Biochemist: What are the two sequences?

Structural biologist: The target is a GNAT family acetyltransferase from the Terrabacteria group: MRYAAMQLSILTPRLRLHQREASDAEWNHELLGERDGGTTESLESVRRRMAKQREMARENGIGLATIRRRSDDEPLGYCGLIVGRCTLDEPEIAYELLQRFHGQGYATEAARAVMAAAFATGRTRIWSTVGAWNKQSLRVLDKIGFHRHHETVDERGRPLIYLVCETPTNPPETPEHRSAHHETDEIIDSSP

The starting design is a 63-residue minibinder: MKTLKLKAELRWENPDIEIYTAKDEKGNKYLLFYYPDDKIGFLVFGGKVKLVKVDDDKDVEFL

Backbone model:
């Protein structure tokens, strides 16, 4: 294995991150319903997809963590690394919180921990892809050390921004992007 | 050991975050992600991440 497995059990001042669990399905289903347009996905479908995500996280050595508030153990959302529109070598950060927990700095706090965990694997470049309209996510990414790299369009023709965060140590010598596969429709950008 | 003395070198920053490479007195190498407004950071060593409090000299206290 070229990289160390990503640590998903992490403490921050207010948060506890942990590996996603089957019991997280109900609030994850609620989260899908909060997205623009809501969801028609059943709770059982969410459970199956989360089980697959846990298996893929074990295989890939990166994944999504559940964010819990330490004071009351309330689940707030998720944050972690996905392949997304990027690669396993240079993955992207993704996060999303239940709407009632927006505006309290939780996304930034969780993302800071995840970025440290990402670089602890031995990776030197982490991406994010964000719709240009998503000013809240762009501000979070700026706070945690990302800068804009380039812009493109999504499948619907809307502006999409690629942002990158790089460590100052030992940049990779291998090709950074294997853009041979373009998997754009499963990308979860960092929508609030 | 609850406090770790570091010789840190600033590698990148913006108004919200400073990223350092660092060494302890034994020569072990670290990455330090420091958030100056909050005086906290994450110390990266050996594939692990630890929450730390960071002082003005960039010495760290494990939390």
């Amino acid at each position: 294995m070229r990289y160390a497995a990503m640590q998903l059990s992490i403490l921050t001042p207010r948060l506890r991150l942990h590996q996603r669990e089957a019991s997280d399905a109900e609030w994850n289903h609620e989260l899908l319903g909060e997205r623009d347009g809501g969801t028609t996905e059943s709770l059982e479908s969410v459970r199956r997809r989360m089980a697959k995500q846990r298996e893929m996280a074990r295989e890939n050595g990166i994944g999504l963590a559940t964010i819990r508030r330490r004071s009351d153990d309330e689940p707030l959302g998720y944050c972690g690394l996905i392949v997304g529109r990027c690669t396993l070598d240079e993955p992207e950060i993704a996060y999303e919180l239940l709407q009632r927990f927006h505006g309290q700095g939780y996304a930034t706090e969780a993302a800071r921990a995840v970025m440290a965990a990402a670089f602890a694997t031995g990776r030197t470049r982490i991406w994010s892809t964000v719709g240009a309209w998503n000013k809240q996510s762009l501000r979070v990414l700026d706070k945690i050390g990302f800068h804009r790299h380039h812009e493109t369009v999504d499948e619907r023709g809307r502006p999409l921004i690629y942002l990158v965060c790089e460590t100052p140590t030992n940049p990779p010598e291998t090709p950074e992007h294997r853009s041979a596969h373009h998997e754009t429709d499963e990308i979860i950008d960092s929508s609030p | 050991m609850k406090t770790l003395k570091l010789k840190a070198e600033l590698r990148w920053e913006n108004p919200d975050i400073e990223i350092y490479t660092a060494k302890d007195e034994k020569g072990n190498k670290y990455l330090l992600f420091y958030y100056p407004d909050d005086k906290i950071g994450f110390l990266v060593f050996g594939g692990k991440v630890k929450l730390v409090k960071v002082d003005d000299d960039k010495d760290v206290e494990f939390l």

Biochemist: Where does it sit?

Structural biologist: The binder's strands lie against the target's helix running through Arg112, Ala116 and Ala120. Nearby on the target are a second helix bearing Asp142 and Lys143, and loops around Thr12 and Pro168. All structures and outcomes here are a model's predictions, plausible but untested by experiment.

Biochemist: Does the first mutation, F42L, disrupt association with the target?

Structural biologist: Yes, it is predicted to. From its strand, the binder's Phe42 touches the target's Thr12, Arg112, Ala113 and Ala116. Leucine reaches only the alanines, probably covering too little surface, so the starting design remains the incumbent.

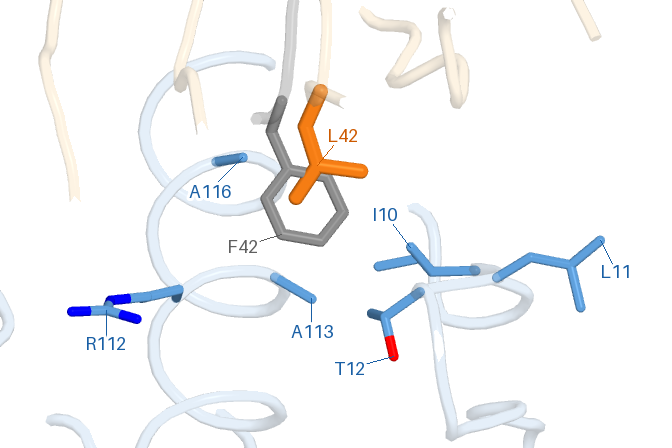
F42L near the target's Thr12, Arg112, Ala113 and Ala116, with the old side chain gray, the new one orange and target residues blue. These views use one predicted model apiece and draw its polar contacts as dashes; some don't hold up in repeat predictions, and the text doesn't count them.

Biochemist: Should I expect G47M+L51F to leave binding intact, or change it?

Structural biologist: Change it, much for the worse, in the model. The pose shifts, and Met47, in a binder loop, meets the target's Ala4. Phe51 keeps the target's Pro13 but loses Thr12, which leucine also touched. Either mutation could be responsible.

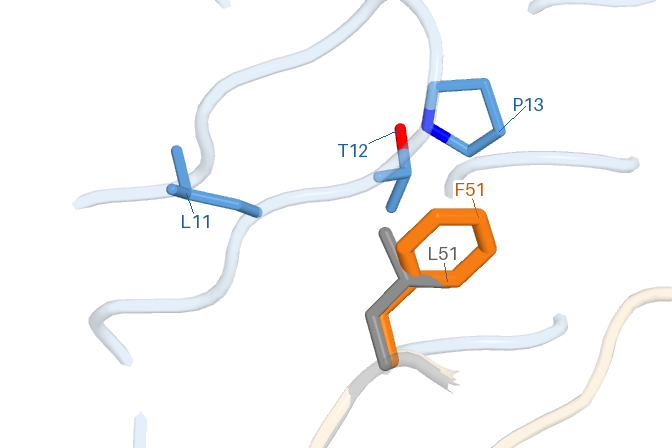
L51F beside the target's Thr12 and Pro13.

Biochemist: Is the L31N variant a stronger or weaker binder than the incumbent?

Structural biologist: Weaker, by prediction. The binder's Leu31 grazes the target's Phe119 and Pro168, while asparagine only brushes Thr169. A polar amide may suit that nonpolar patch poorly.

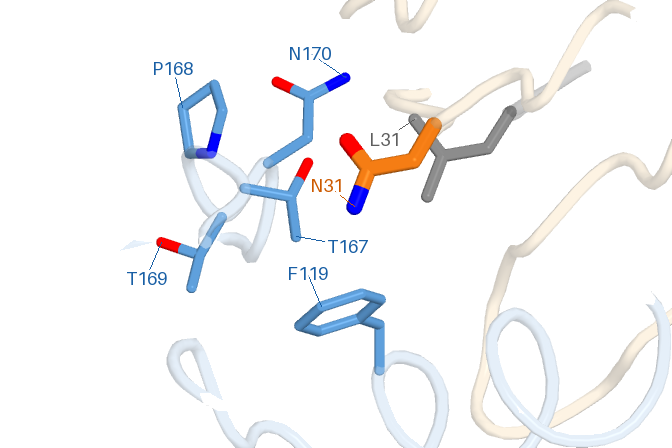
L31N with the target's Phe119, Pro168 and Thr169.

Biochemist: Does F33W disrupt association?

Structural biologist: Yes, the model weakens it. The binder's Phe33 rests on the target's Ala116 and Phe119, and tryptophan trades Ala116 for Met115. Its larger rigid ring may fit less comfortably against the helix.

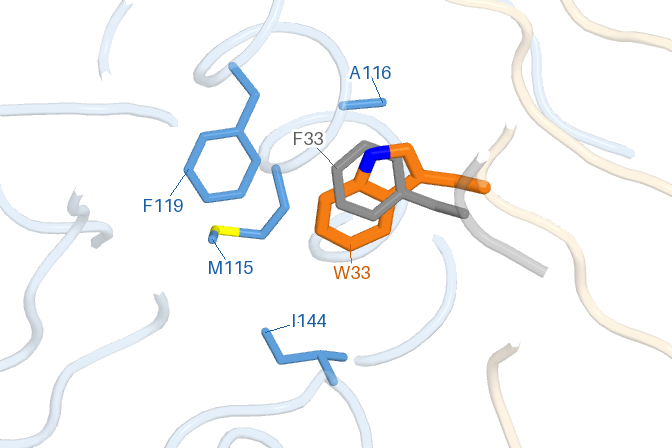
F33W against the target's Met115, Ala116 and Phe119.

Biochemist: Would F42Y leave binding intact?

Structural biologist: Yes, predicted binding is about the same, and the incumbent stays. Tyrosine loses the target's Thr12 but, unlike leucine, keeps Arg112, suggesting that an aromatic ring's reach matters. The binder's Thr21 also gains contact with the target's Pro168.

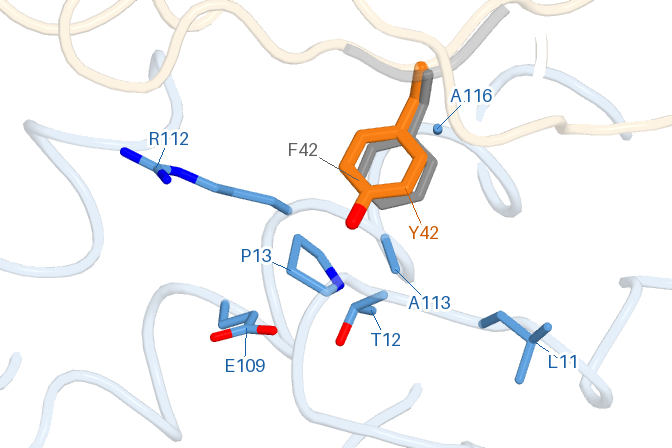
F42Y among the target's Thr12, Arg112, Ala113 and Ala116.

Biochemist: Is T21Q stronger or weaker?

Structural biologist: Neither, it is modelled as about on par and is not kept. Although the pose shifts, both side chains merely skim the target's Pro168 and Thr169.

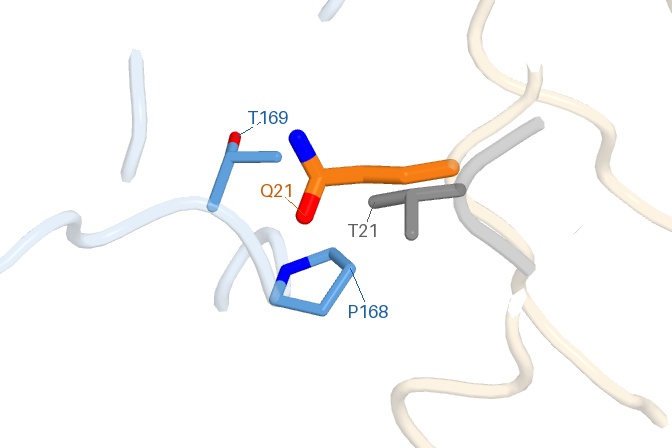
T21Q next to the target's Pro168 and Thr169.

Biochemist: Does V44M+L51N disrupt association?

Structural biologist: Yes, severely, in the prediction. The binder's Val44 lies on the target's Ala116 and Ala120, and its Leu51 on Thr12 and Pro13. The variant cannot be placed reliably, so crowding by methionine and lost hydrophobic contact with asparagine are only guesses.

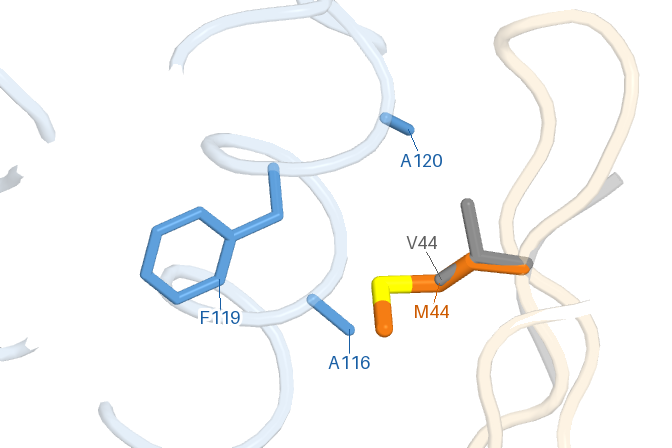
V44M laid onto the earlier design's pose, near the target's Ala116 and Ala120.

Biochemist: Should I expect F33M+V49A to change binding?

Structural biologist: Yes, for the better, as computed, and this becomes the incumbent. Met33 keeps the target's Ala116 and Phe119 and adds Met115, perhaps because a flexible chain can follow the helix surface. Ala49 gives up the target's Ala117 but retains Ala116 and the backbone hydrogen bond to Gln7. Elsewhere, the binder's Leu31 settles onto Phe119, and its Phe42 loses Thr12. Neither mutation can take the credit alone.

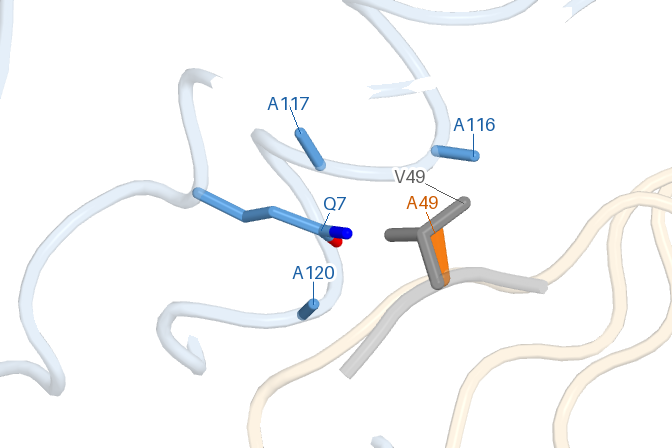
V49A with the target's Gln7, Ala116 and Ala117.

Biochemist: Is N14D stronger or weaker than this new incumbent?

Structural biologist: Weaker, the model says. The binder's Asn14 hydrogen-bonds to the backbone of the target's Asp142, while aspartate makes only glancing contact there. It lacks the amide donor and brings negative charge toward an acid, both plausible costs.

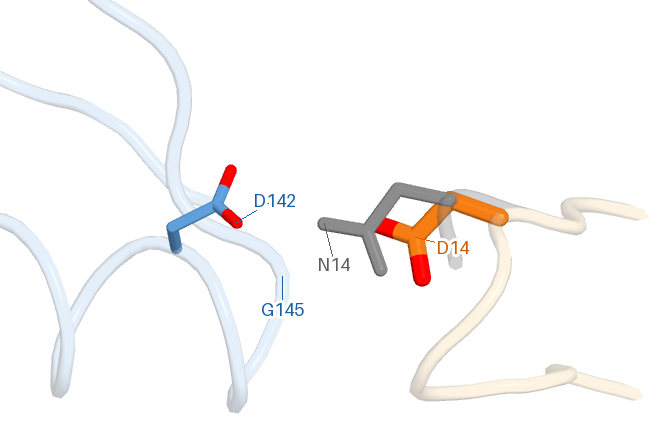
N14D near the target's Asp142 and Gly145.

Biochemist: Does F45H disrupt association?

Structural biologist: No, predicted association is essentially unaffected. Neither side chain at this strand position touches the target consistently, and phenylalanine stays.

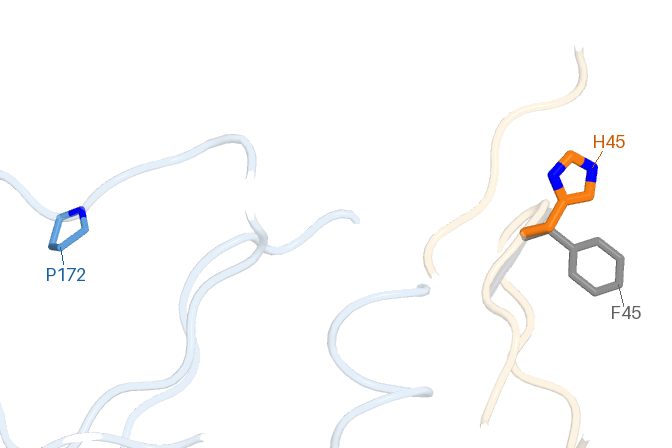
F45H with the target's Pro172.

Biochemist: Will Y35I+G46A leave binding intact, or change it?

Structural biologist: Change it for the worse, by prediction. Ile35 touches the target's Arg112, as tyrosine did, and position 46 stays clear of the target. But salt bridges break between the binder's Asp38 and Arg112, and between its Asp16 and the target's Arg139. Asp16 gains a backbone hydrogen bond to Arg112, while Met33 loses the target's Phe119. The two mutations' effects cannot be separated.

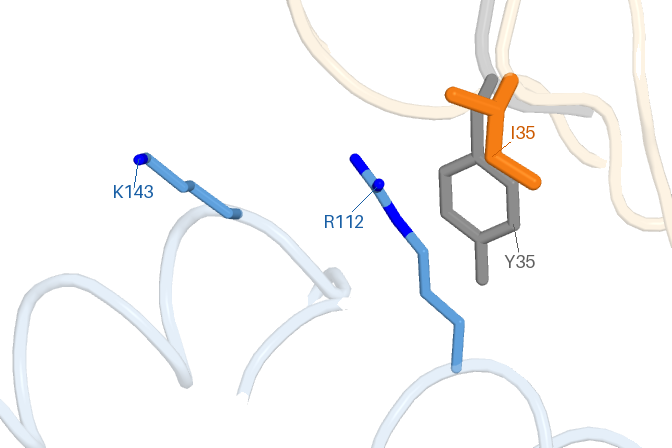
Y35I beside the target's Arg112 and Lys143.

Biochemist: Is F42W stronger or weaker?

Structural biologist: Stronger in the model, and it becomes the incumbent. Tryptophan keeps the target's Arg112, Ala113 and Ala116 and extends to Ile10 and Thr12. Spanning helix and loop seems to outweigh the binder's Met33 losing Ala116 and its Ile40 losing Pro13.

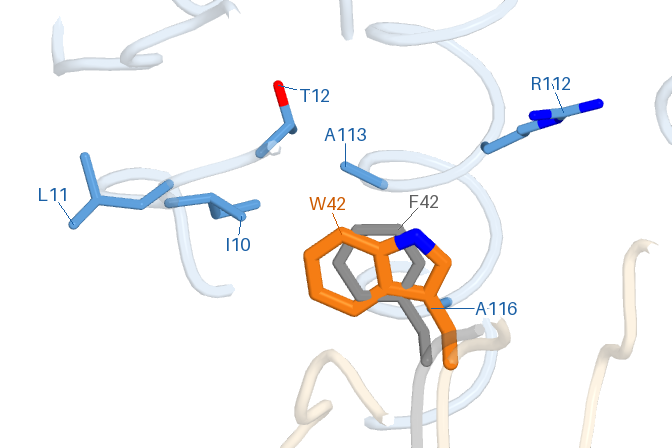
F42W among the target's Ile10, Thr12, Arg112, Ala113 and Ala116.

Biochemist: Does W42F+G47H disrupt association?

Structural biologist: Yes, the computed association is poorer. Phenylalanine surrenders the target's Ile10 and Thr12, though the binder's Met33 and Ile40 recover their contacts. His47 touches the target's Ala4 and hydrogen-bonds to the Ala120 backbone, apparently too little to offset undoing the previous trial.

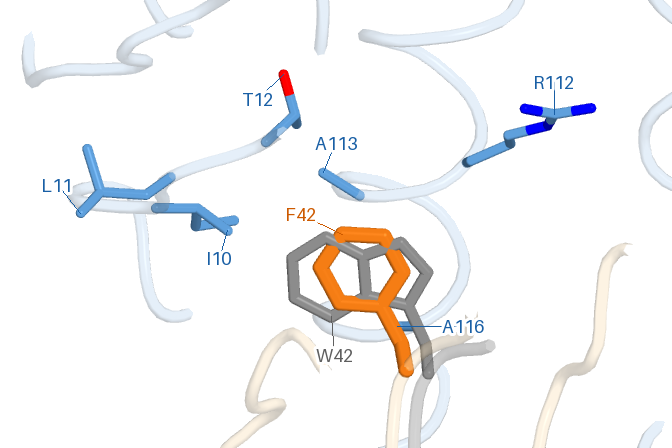
W42F with the target's Ile10, Thr12, Arg112, Ala113 and Ala116.

Biochemist: Should I expect Y35Q to leave binding intact?

Structural biologist: No, predicted binding is far worse. Glutamine still meets the target's Arg112, but the binder's Asp38 loses its salt bridge there, and its Ile17 loses the target's Gly145. Regained contacts at Met33 and Ile40 do not rescue it. That bridge also broke in the Ile35 variant, so an aromatic ring may help position the arginine.

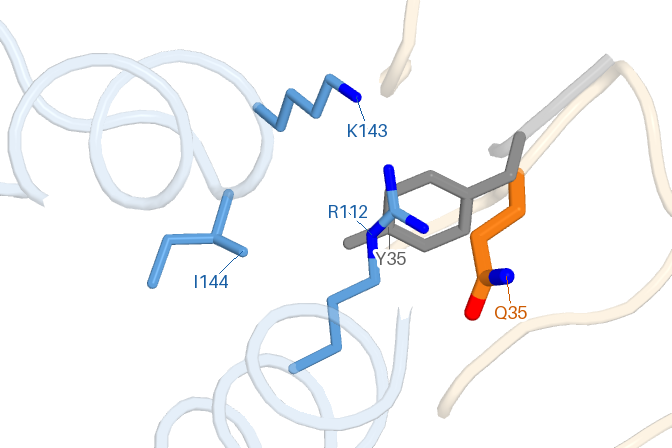
Y35Q near the target's Arg112, Lys143 and Ile144.

Biochemist: Is A49K stronger or weaker?

Structural biologist: Much weaker, as modelled, with no dependable placement on the target. The binder's Ala49 sits against the target's Ala116, where a long, charged lysine probably finds neither room nor an acidic partner.

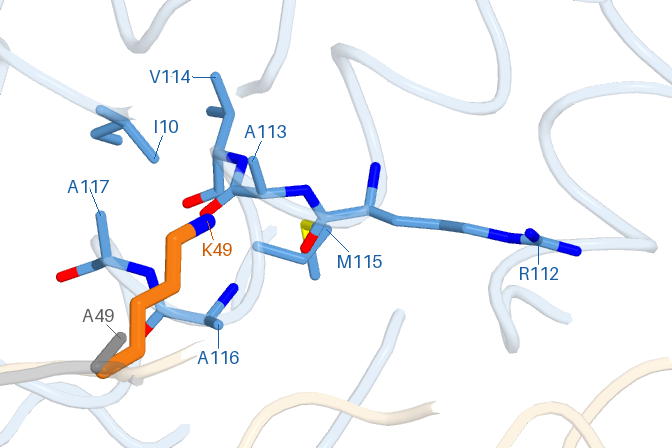
A49K laid onto the earlier design's pose, by the target's Ala113, Ala116 and Ala117.

Biochemist: Does R11I+D16E disrupt association?

Structural biologist: Yes, the predicted loss is large, and the pose shifts. Ile11 touches the target's Pro168, as arginine did. In the binder's loop, Glu16 keeps the target's Lys143 but loses aspartate's salt bridge to Arg139, while the binder's Asn14 gains a hydrogen bond to Asp142. I cannot assign the loss to either mutation.

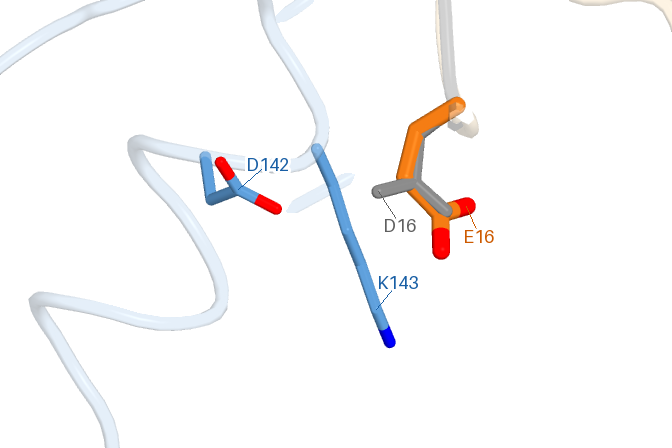
D16E near the target's Asp142 and Lys143, with the old binder laid onto the new pose.

Biochemist: Would R11N+D16Y leave binding intact, or change it?

Structural biologist: Leave it about intact, by prediction, so the incumbent stands. Asn11 keeps the target's Pro168, though the binder's Leu31 loses it, and Asn14 again gains a hydrogen bond to Asp142. Tyr16 lies against the target's Asp142 and Lys143, and removing the negative charge near Asp142 may compensate for losing the Arg139 bridge. That bridge alone therefore seems unlikely to explain the previous trial.

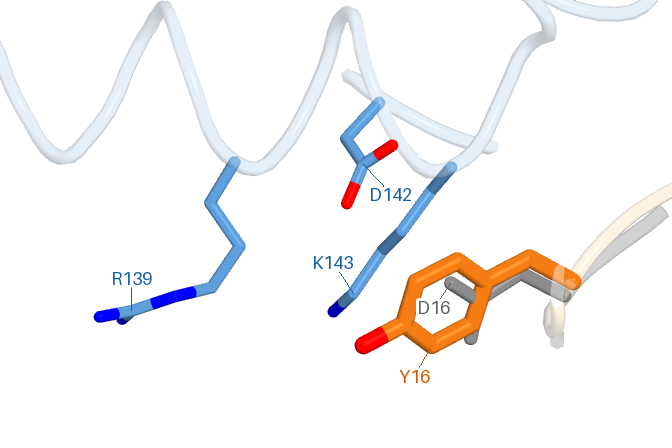
D16Y with the target's Arg139, Asp142 and Lys143.

Biochemist: Is Y35W stronger or weaker?

Structural biologist: Neither, it is computed as about on par and is not kept. Tryptophan retains the target's Arg112, adds Ile144 and hydrogen-bonds to the Lys143 backbone. Aromatic character seems sufficient here, though the contacts do not explain why the additions bring no gain.

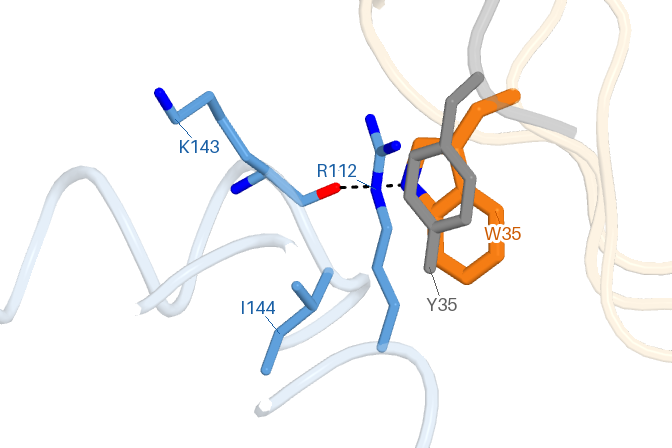
Y35W against the target's Arg112, Lys143 and Ile144.

Biochemist: Which design is best overall?

Structural biologist: The one carrying F33M+V49A+F42W, predicted to bind far better than the start, with a confidently modelled interface: MKTLKLKAELRWENPDIEIYTAKDEKGNKYLLMYYPDDKIGWLVFGGKAKLVKVDDDKDVEFL

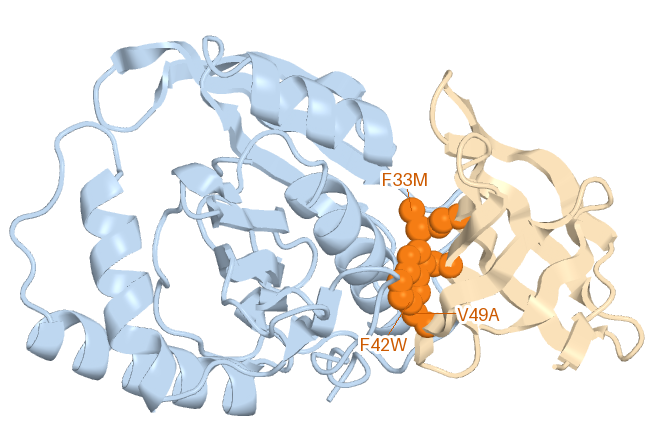
The final complex, with the target pale blue, the binder pale orange and side chains that differ from the start as orange spheres.

Biochemist: What does this target want from a binder?

Structural biologist: The predictions favor nonpolar cover over its alanine-rich helix. On the binder, that means a large aromatic at 42, preferably tryptophan, reaching the target's Ile10 and Thr12. They favor methionine at 33 together with alanine at 49, and keeping Leu31, Val44 and Leu51, although the last two were changed only in pairs. Around that patch, they favor an aromatic at 35 and Asp38 against the target's Arg112, and Asn14 bonding to the backbone of its Asp142.

Binder positions 21 and 45 appear tolerant. The predictions argue against leucine at 42, tryptophan at 33, lysine at 49, asparagine at 31, aspartate at 14 and giving up the ring at 35.